# A nanobody against the UPF0102 protein SAMEA3545284_00886

The nanobody covers a surface of the Bacillota UPF0102 protein SAMEA3545284_00886 that is built around a β-strand, with helices and loops on either side. Acidic side chains lie here among hydrophobic ones, and parts of the backbone are open to hydrogen bonding. All structures and binding effects described here are predictions from modelled interfaces, not measurements.

Target sequence: MNNIRFGRVGEDAAVMLLEAQGYEILDRNYKCSCGEIDIIAVKDAEISFVEVKTRKNSIYGRPCEAVDHRKQRHIRDAAICYLRDVCKRQCVFRRMHFDVIEIVMEHIIDSF

Starting nanobody: QVQLQESGGGLVQAGGSLRLSCAASEHTSSIRQMGWFRQAPGKEREFVAAIYTKSGFTYYADSVKGRFTISRDNAKRTQYLQMSSLKPEDTAVYYCAAISGYHRLTGPSQADYWGQGTQVTVSS

Computed backbone of the complex, before any changes:
């Protein structure tokens, strides 16, 4: 499975997780000139801007790495763009959240 | 298959009001947004209003904001477009639309389901 397809499977799983937790997805893969956001979701009038990280194996991997400082800045800038350009004061949220969802997937062949 | 049926179109004088309805023929939990587009003679189909089916969050084209209100009755699988302060430039065929994807309903290419349309004519 190439990295693009693996990343898309992870993003789809993150969407399913969010929906199971009671979120409604407002947008996916939102892009503006200064950044991009993987998932934008809402629950209880609180908006969440979510970065999805996907990896194959937690046993051999490092602990989940924080989103680096440059990426954080781009995500925050994209969130401002979204609120200004898409919401246009037509919606009011109680809070904003900047979340990471890490998806770890492993296919264990011949496990028994 | 989802089928969308509009009703409530007609002739109205400028400054008047009209309410459009759009009913879905069958239940589908995969529809995430419903909305309205319109097409005036000689123009492209343009976005009017949309509503998220769970939260009820709404958004509008700038040209109708403050005059039109979209709402939804989940039990009846029906959405409504209340149009007030109507102007001759609001004259168009109004189409109900729905999307099952996770993107905003911003253009006609993003809609998965369409109604047949209902004519609204605003006379001066």
């Amino acid at each position: 499975m190439n990295n693009i397809r693996f990343g898309r499977v992870g993003e789809d799983a993150a969407v399913m997780l969010l929906e199971a937790q009671g979120y409604e997805i407002l947008d996916r893969n939102y892009k503006c000139s200064c950044g991009e956001i993987d998932i934008i979701a809402v629950k209880d009038a609180e908006i969440s801007f979510v970065e999805v990280k996907t990896r194959k194996n937690s046993i051999y991997g490092r602990p989940c790495e924080a989103v680096d400082h440059r990426k954080q800045r781009h995500i925050r800038d994209a969130a401002i763009c979204y609120l200004r350009d898409v919401c246009k004061r037509q919606c009011v949220f109680r809070r904003m959240h900047f979340d990471v969802i890490e998806i770890v997937m492993e296919h264990i062949i011949d496990s028994f | 298959q989802v089928q969308l049926q509009e009703s409530g179109g007609g002739l109205v004088q400028a400054g008047g009001s009209l309410r459009l309805s759009c009913a879905a023929s069958e239940h589908t939990s995969s529809i995430r947004q419903m909305g309205w587009f319109r097409q005036a003679p000689g123009k492209e189909r343009e976005f009017v209003a949309a509503i998220y089916t769970k939260s009820g969050f709404t958004y509008y084209a700038d040209s109708v904001k403050g005059r039109f209100t979209i709402s939804r009755d989940n039990a009846k699988r029906t959405q409504y477009l209340q149009m007030s302060s109507l102007k001759p430039e609001d004259t168009a065929v109004y189409y109900c639309a729905a999307i099952s994807g996770y993107h905003r309903l911003t253009g006609p290419s993003q809609a998965d389901y369409w109604g047949q349309g209902t004519q609204v004519t605003v006379s001066s």

Residues are numbered sequentially along each chain, without an antibody numbering scheme. At the start, the binder's CDR1 and CDR3 meet the target helix bearing Val15 and Glu19. CDR2 and CDR3 lie against the target strand from Glu24 to Arg28, while framework residues reach target Lys88 and Gln90. Every mutation is in the binder, and each variant is made from and compared with the incumbent, the best design so far.

1. T58S + D112N ranks higher than the starting design and becomes the incumbent. Thr58 in CDR2 only grazes target Gln90, Ser58 makes no lasting contact, and position 112 in CDR3 makes none in either form. Elsewhere, the backbones of binder Tyr102 and Arg104 gain hydrogen bonds to target Arg28 and Asp27, respectively, while binder Tyr60 loses its bond to Gln90. CDR3 may sit better against the strand, but any such effect is indirect.

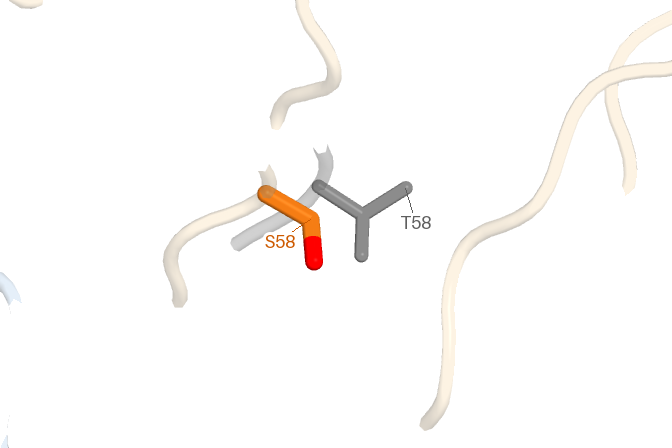
T58S, with the old side chain gray and the new one orange; target residues, blue in the close-ups, are too distant to appear here. Dashes in these pictures mark polar contacts in a single prediction; only those that persist from model to model count as bonds in the text.

2. T53I + R104S is predicted to weaken binding. Position 53 in CDR2 merely brushes target Glu24 before and after. In CDR3, Ser104 keeps the backbone hydrogen bond to target Asp27 and adds one from its hydroxyl, but gives up the packing of Arg104 against target Val86. The new polar contact may not repay the loss of arginine's long stem, although Ile53 could share responsibility.

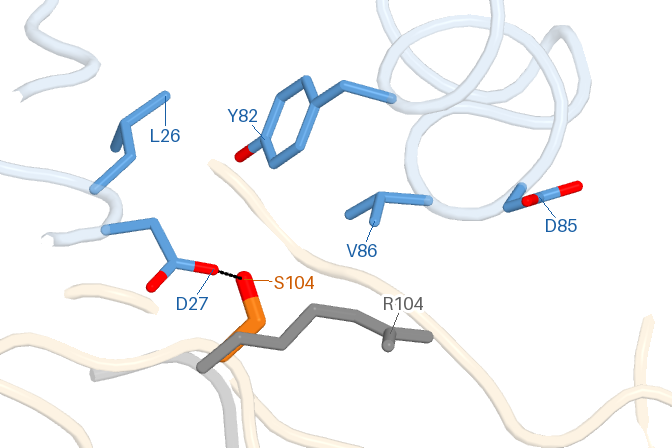
R104S beside target Leu26, Asp27 and Val86.

3. With S55K + F57W + Y102D, the modelled interface deteriorates sharply, and no reliable binding geometry emerges. In the incumbent, CDR2 Ser55 hydrogen-bonds to target Glu24, and Phe57 lies on a hydrophobic patch that includes target Leu26, Cys91 and Phe93. Binder Tyr102 packs against target Val15, Glu19, Ile25 and Arg28 and hydrogen-bonds to Glu19. Aspartate would remove that ring and bring negative charge near the glutamate, while both CDR2 replacements demand more room.

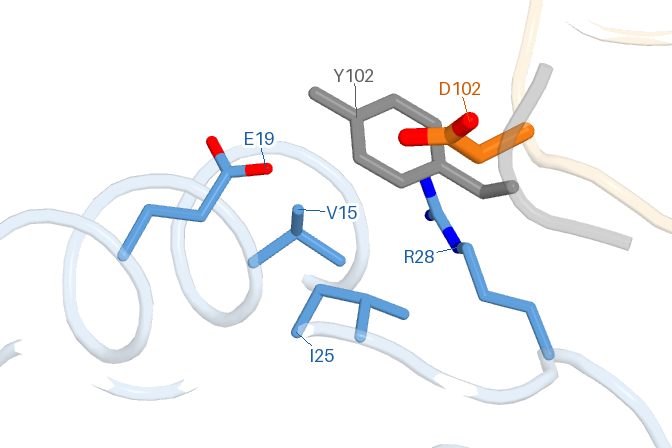
Y102D among target Val15, Glu19, Ile25 and Arg28.

4. Y52F + S55A + Y102N ranks far lower, and the model cannot place it with confidence. Each mutation removes a hydrogen-bonding hydroxyl: that of CDR2 Tyr52 to the backbone of target Leu26, that of Ser55 to target Glu24, and that of Tyr102 to target Glu19. Asparagine also offers much less packing surface than tyrosine. The losses may add up, but their shares cannot be separated.

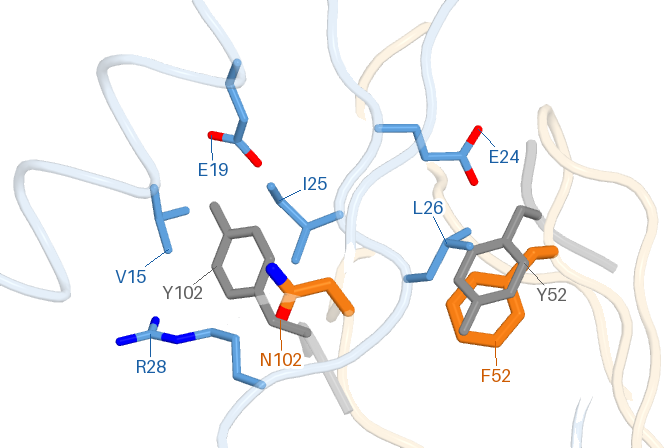
Y102N and Y52F with target Val15, Glu19 and nearby strand residues, including Glu24 and Leu26.

5. F57A + Y59W + R104I is computed to be strongly unfavorable, leaving the binding mode unresolved. Alanine would vacate most of the hydrophobic patch covered by binder Phe57. Tryptophan enlarges CDR2 position 59, where tyrosine scarcely reaches target Val86, and branched isoleucine replaces the flexible Arg104 that rests on the same valine. Lost packing and poor shape are both plausible causes.

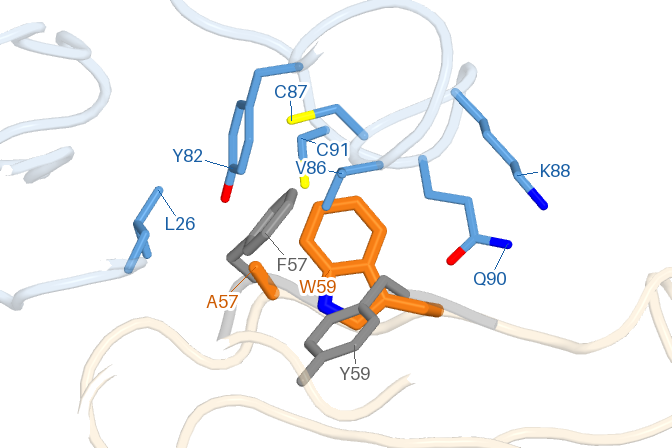
F57A and Y59W near target Leu26, Val86, Gln90 and Cys91.

6. K54Y + Y102K + R104K is predicted to destabilize the complex greatly, and its orientation is uncertain. CDR2 Lys54 normally packs against target Glu24 and bonds to it through the backbone; tyrosine removes a positive charge beside that acid. Lys102 might pair with target Glu19, but a flexible chain is probably a poor substitute for a ring against target Val15 and Ile25. The conservative change at 104 cannot be judged separately.

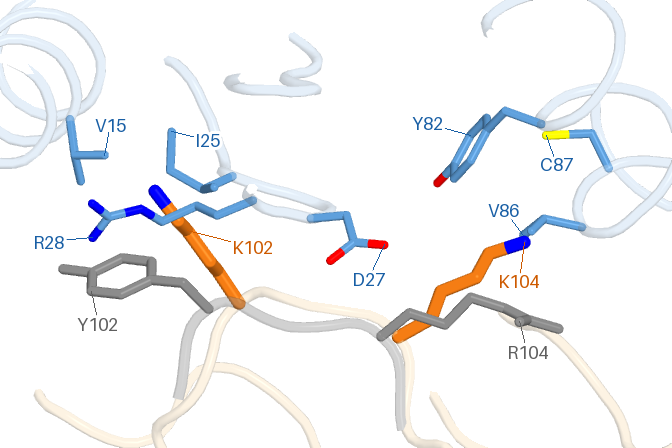
Y102K and R104K, laid onto the earlier design's pose, near target Val15, Ile25, Asp27 and Val86.

7. R32G + S55T + Y102N also ranks far below the incumbent, without a dependable model of the complex. In CDR1, Arg32 forms a salt bridge with target Glu19, the same residue that accepts a hydrogen bond from binder Tyr102. Replacing both likely leaves this helix poorly engaged. Thr55 keeps a hydroxyl but adds a methyl group beside target Glu24.

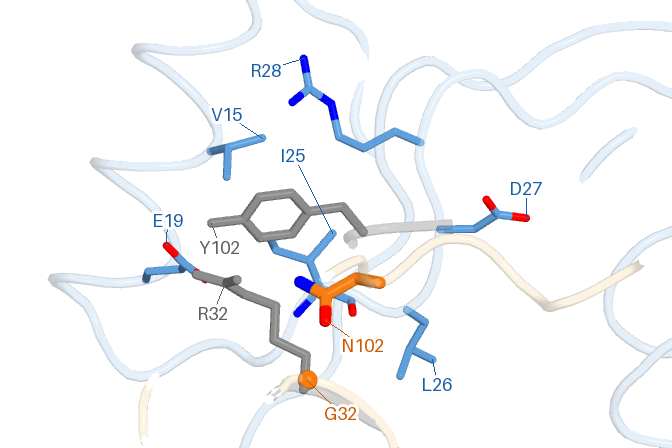
Y102N and R32G, laid onto the earlier design's pose, near target Val15, Glu19, Ile25 and Arg28.

8. With M34V + F57I + T106I, the modelled interface improves, and all three mutations pass into the new incumbent. Ile57 retains target Leu26, Cys91 and Phe93, releases Val86 and Cys87, and reaches Val42, suggesting that this patch does not require an aromatic ring. Positions 34 in CDR1 and 106 in CDR3 have no persistent target contact before or after. Binder Lys54 gains a hydrogen bond to the backbone of target Gly22, while Arg104 loses its backbone bond to target Asp27. No single mutation can be credited.

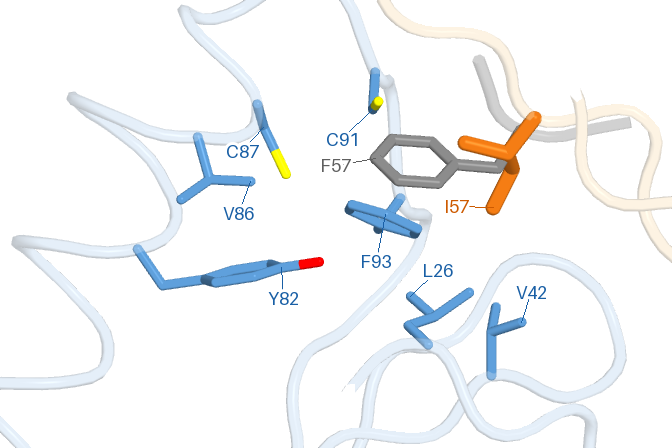
F57I in the patch around target Leu26, Val42, Cys91 and Phe93.

9. Y52L + I57Y + Y102F is predicted to weaken binding markedly, and no convincing complex forms in the model. Leu52 and Phe102 lack the hydroxyls that bond to the backbone of target Leu26 and to target Glu19, respectively. Leucine also changes the shape presented to target Glu24 and Leu26, while Tyr57 brings a larger, more polar group to the hydrophobic patch. Any of these could contribute.

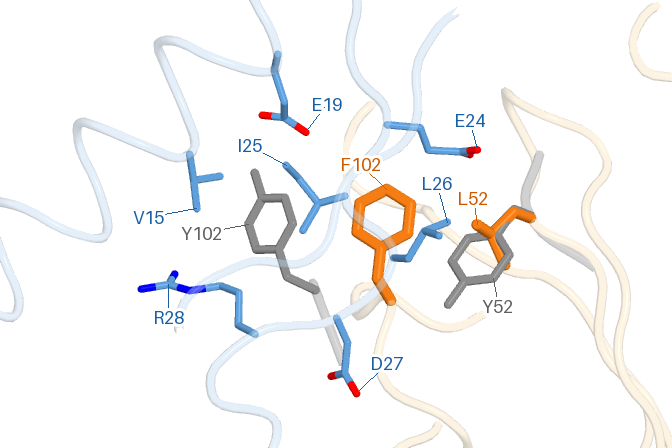
Y102F and Y52L, laid onto the earlier design's pose, against target Val15, Glu19, Glu24 and Leu26.

10. S55H + I57S + Y102R ranks much lower, with no trustworthy placement on the target. Histidine is bulky for the site where binder Ser55 meets target Glu24, and Ser57 offers little to the nonpolar target Leu26, Val42 and Phe93. Arg102 could complement target Glu19, but would also approach the positive target Arg28. The chance of a new salt bridge appears insufficient to offset these changes.

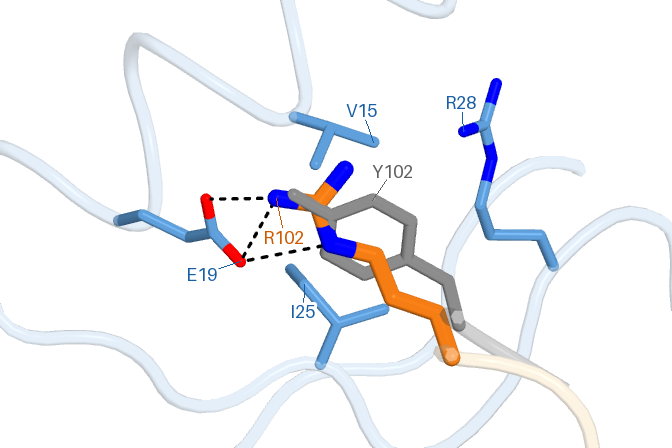
Y102R among target Val15, Glu19, Ile25 and Arg28.

11. R32W + S55T is computed to be highly unfavorable, and its contacts cannot be assigned reliably. Tryptophan cannot reproduce the salt bridge from binder Arg32 to target Glu19, and threonine's branch may disturb the hydrogen bonds from binder Ser55 to target Glu24. The interface tyrosines are untouched here, so at least one of these two mutations is poorly tolerated in the model.

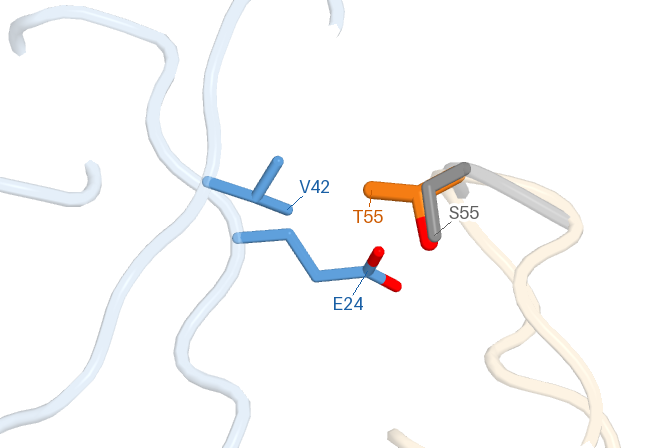
S55T, laid onto the earlier design's pose, beside target Glu24 and Val42.

12. The modelled interface deteriorates severely with Y52F + H103F + R104V, leaving no well-defined complex. In CDR3, His103 hydrogen-bonds to target Asp27 and the backbone of target Arg28, and packs against that arginine. Phenylalanine cannot supply those bonds, just as Phe52 cannot bond to the backbone of target Leu26. Val104 also shortens the reach toward target Val86. Nonpolar replacements would leave the strand's polar groups short of partners.

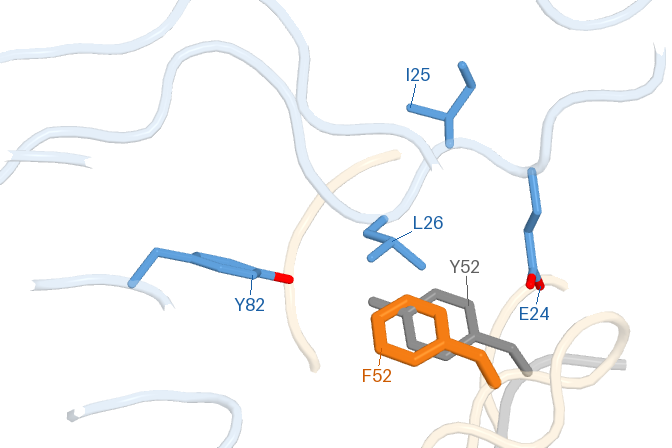
Y52F beside target Glu24, Ile25 and Leu26.

13. Y52R + Y102D + R104E is predicted to destabilize the complex substantially, and the model settles on no clear pose. Charged side chains replace both the binder ring on target Glu24 and Leu26 and the one on target Val15 and Ile25. Asp102 and Glu104 would also lie near target Glu19 and Asp27, so repulsion probably compounds the lost packing.

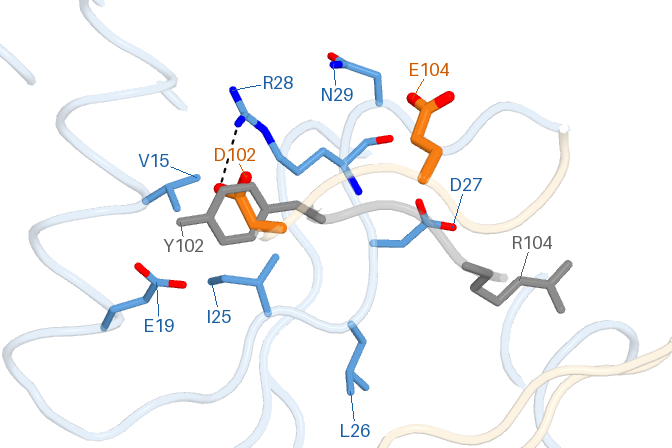
Y102D and R104E near target Val15, Glu19, Ile25 and Asp27.

14. R32G + Y52F + R104F ranks far lower, again with doubtful geometry. It removes the salt bridge to target Glu19 and the hydrogen bond to the backbone of target Leu26, and substitutes a rigid ring for the arginine on target Val86. Every variant carrying Y52F so far has ranked far lower, which hints that the hydroxyl matters, although other mutations always accompany it.

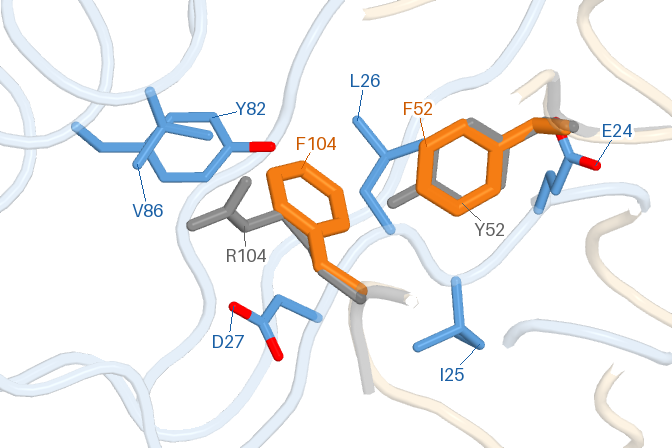
R104F and Y52F, laid onto the earlier design's pose, near target Glu24, Leu26, Asp27 and Val86.

15. T53R + I99G + H103N is predicted to strengthen binding and takes over as the incumbent. Asn103 preserves histidine's hydrogen bonds to target Asp27 and the backbone of Arg28, though it no longer packs on Arg28. Arg53 still only skims target Glu24, and position 99 in CDR3 remains without stable target contact. Binder Arg104 gains a salt bridge with target Asp27, while framework Lys65 stops packing on target Gln90. The smaller residues may let CDR3 settle into this pairing, but their separate effects are unknown.

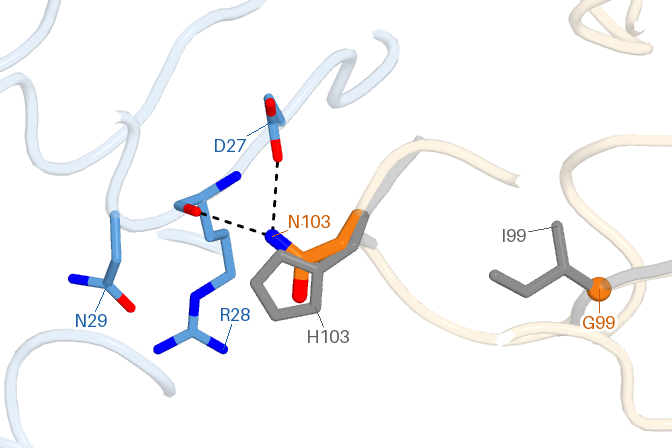
H103N and I99G, shown with target Asp27, Arg28 and Asn29.

16. I57V + S58L + Y102F is computed to be unfavorable, so the incumbent stays. Val57 keeps target Leu26 and Phe93 but loses Val42, whereas Leu58 packs on target Gln90, which serine only grazed. Phe102 retains tyrosine's packing partners but lacks the hydrogen bond to target Glu19. The added contact apparently does not offset these losses. Because the pose survives, Y102F alone is unlikely to explain the collapse of variant 9.

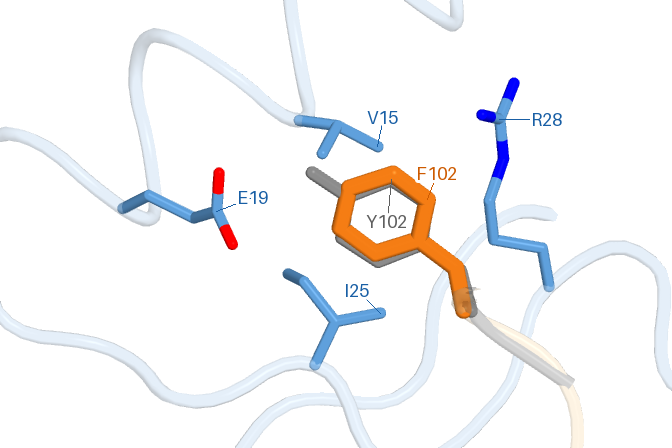
Y102F against target Val15, Glu19, Ile25 and Arg28.

The best design is variant 15, which carries M34V + T53R + F57I + T58S + I99G + H103N + T106I + D112N. It ranks far higher than the starting nanobody, and its interface is predicted with confidence.

Final nanobody: QVQLQESGGGLVQAGGSLRLSCAASEHTSSIRQVGWFRQAPGKEREFVAAIYRKSGISYYADSVKGRFTISRDNAKRTQYLQMSSLKPEDTAVYYCAAGSGYNRLIGPSQANYWGQGTQVTVSS

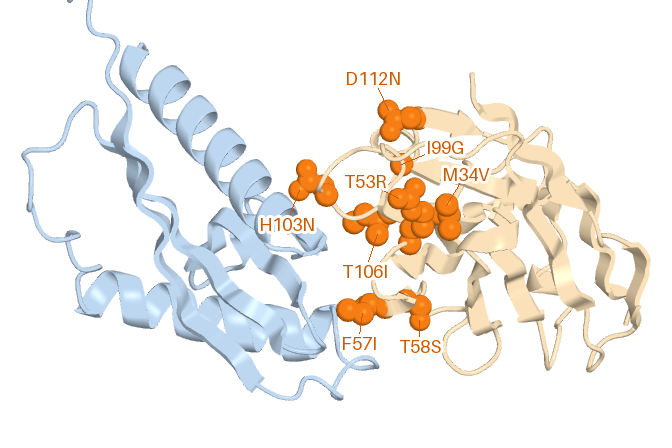
The whole final complex, with the target pale blue, the binder pale orange and side chains that differ from the start as orange spheres.

The predictions favor a binder that meets the target's acids and exposed backbone with hydrogen-bond donors while covering the hydrophobic surface nearby. At target Glu19, they favor Arg32 for a salt bridge and Tyr102 for a hydrogen bond, with its ring on target Val15, Ile25 and Arg28. Along the strand, Tyr52 bonds to the backbone of target Leu26, while Lys54 and a small Ser55 engage Glu24. Position 103 suits a polar residue, asparagine or histidine, that bonds to target Asp27 and the Arg28 backbone. Arg104 supplies both charge for Asp27 and packing for Val86. Position 57 suits a hydrophobic residue, such as isoleucine, that spans target Leu26, Val42 and Phe93.

The predictions disfavor removing these donors, placing acids at 102 or 104, enlarging 55, and shrinking 57 below isoleucine. Since mutations always came in groups, these preferences are inferences. The higher-ranking variants all preserve Arg32, Tyr52, Lys54, Ser55, Tyr102 and Arg104, and mostly alter positions with little direct target contact.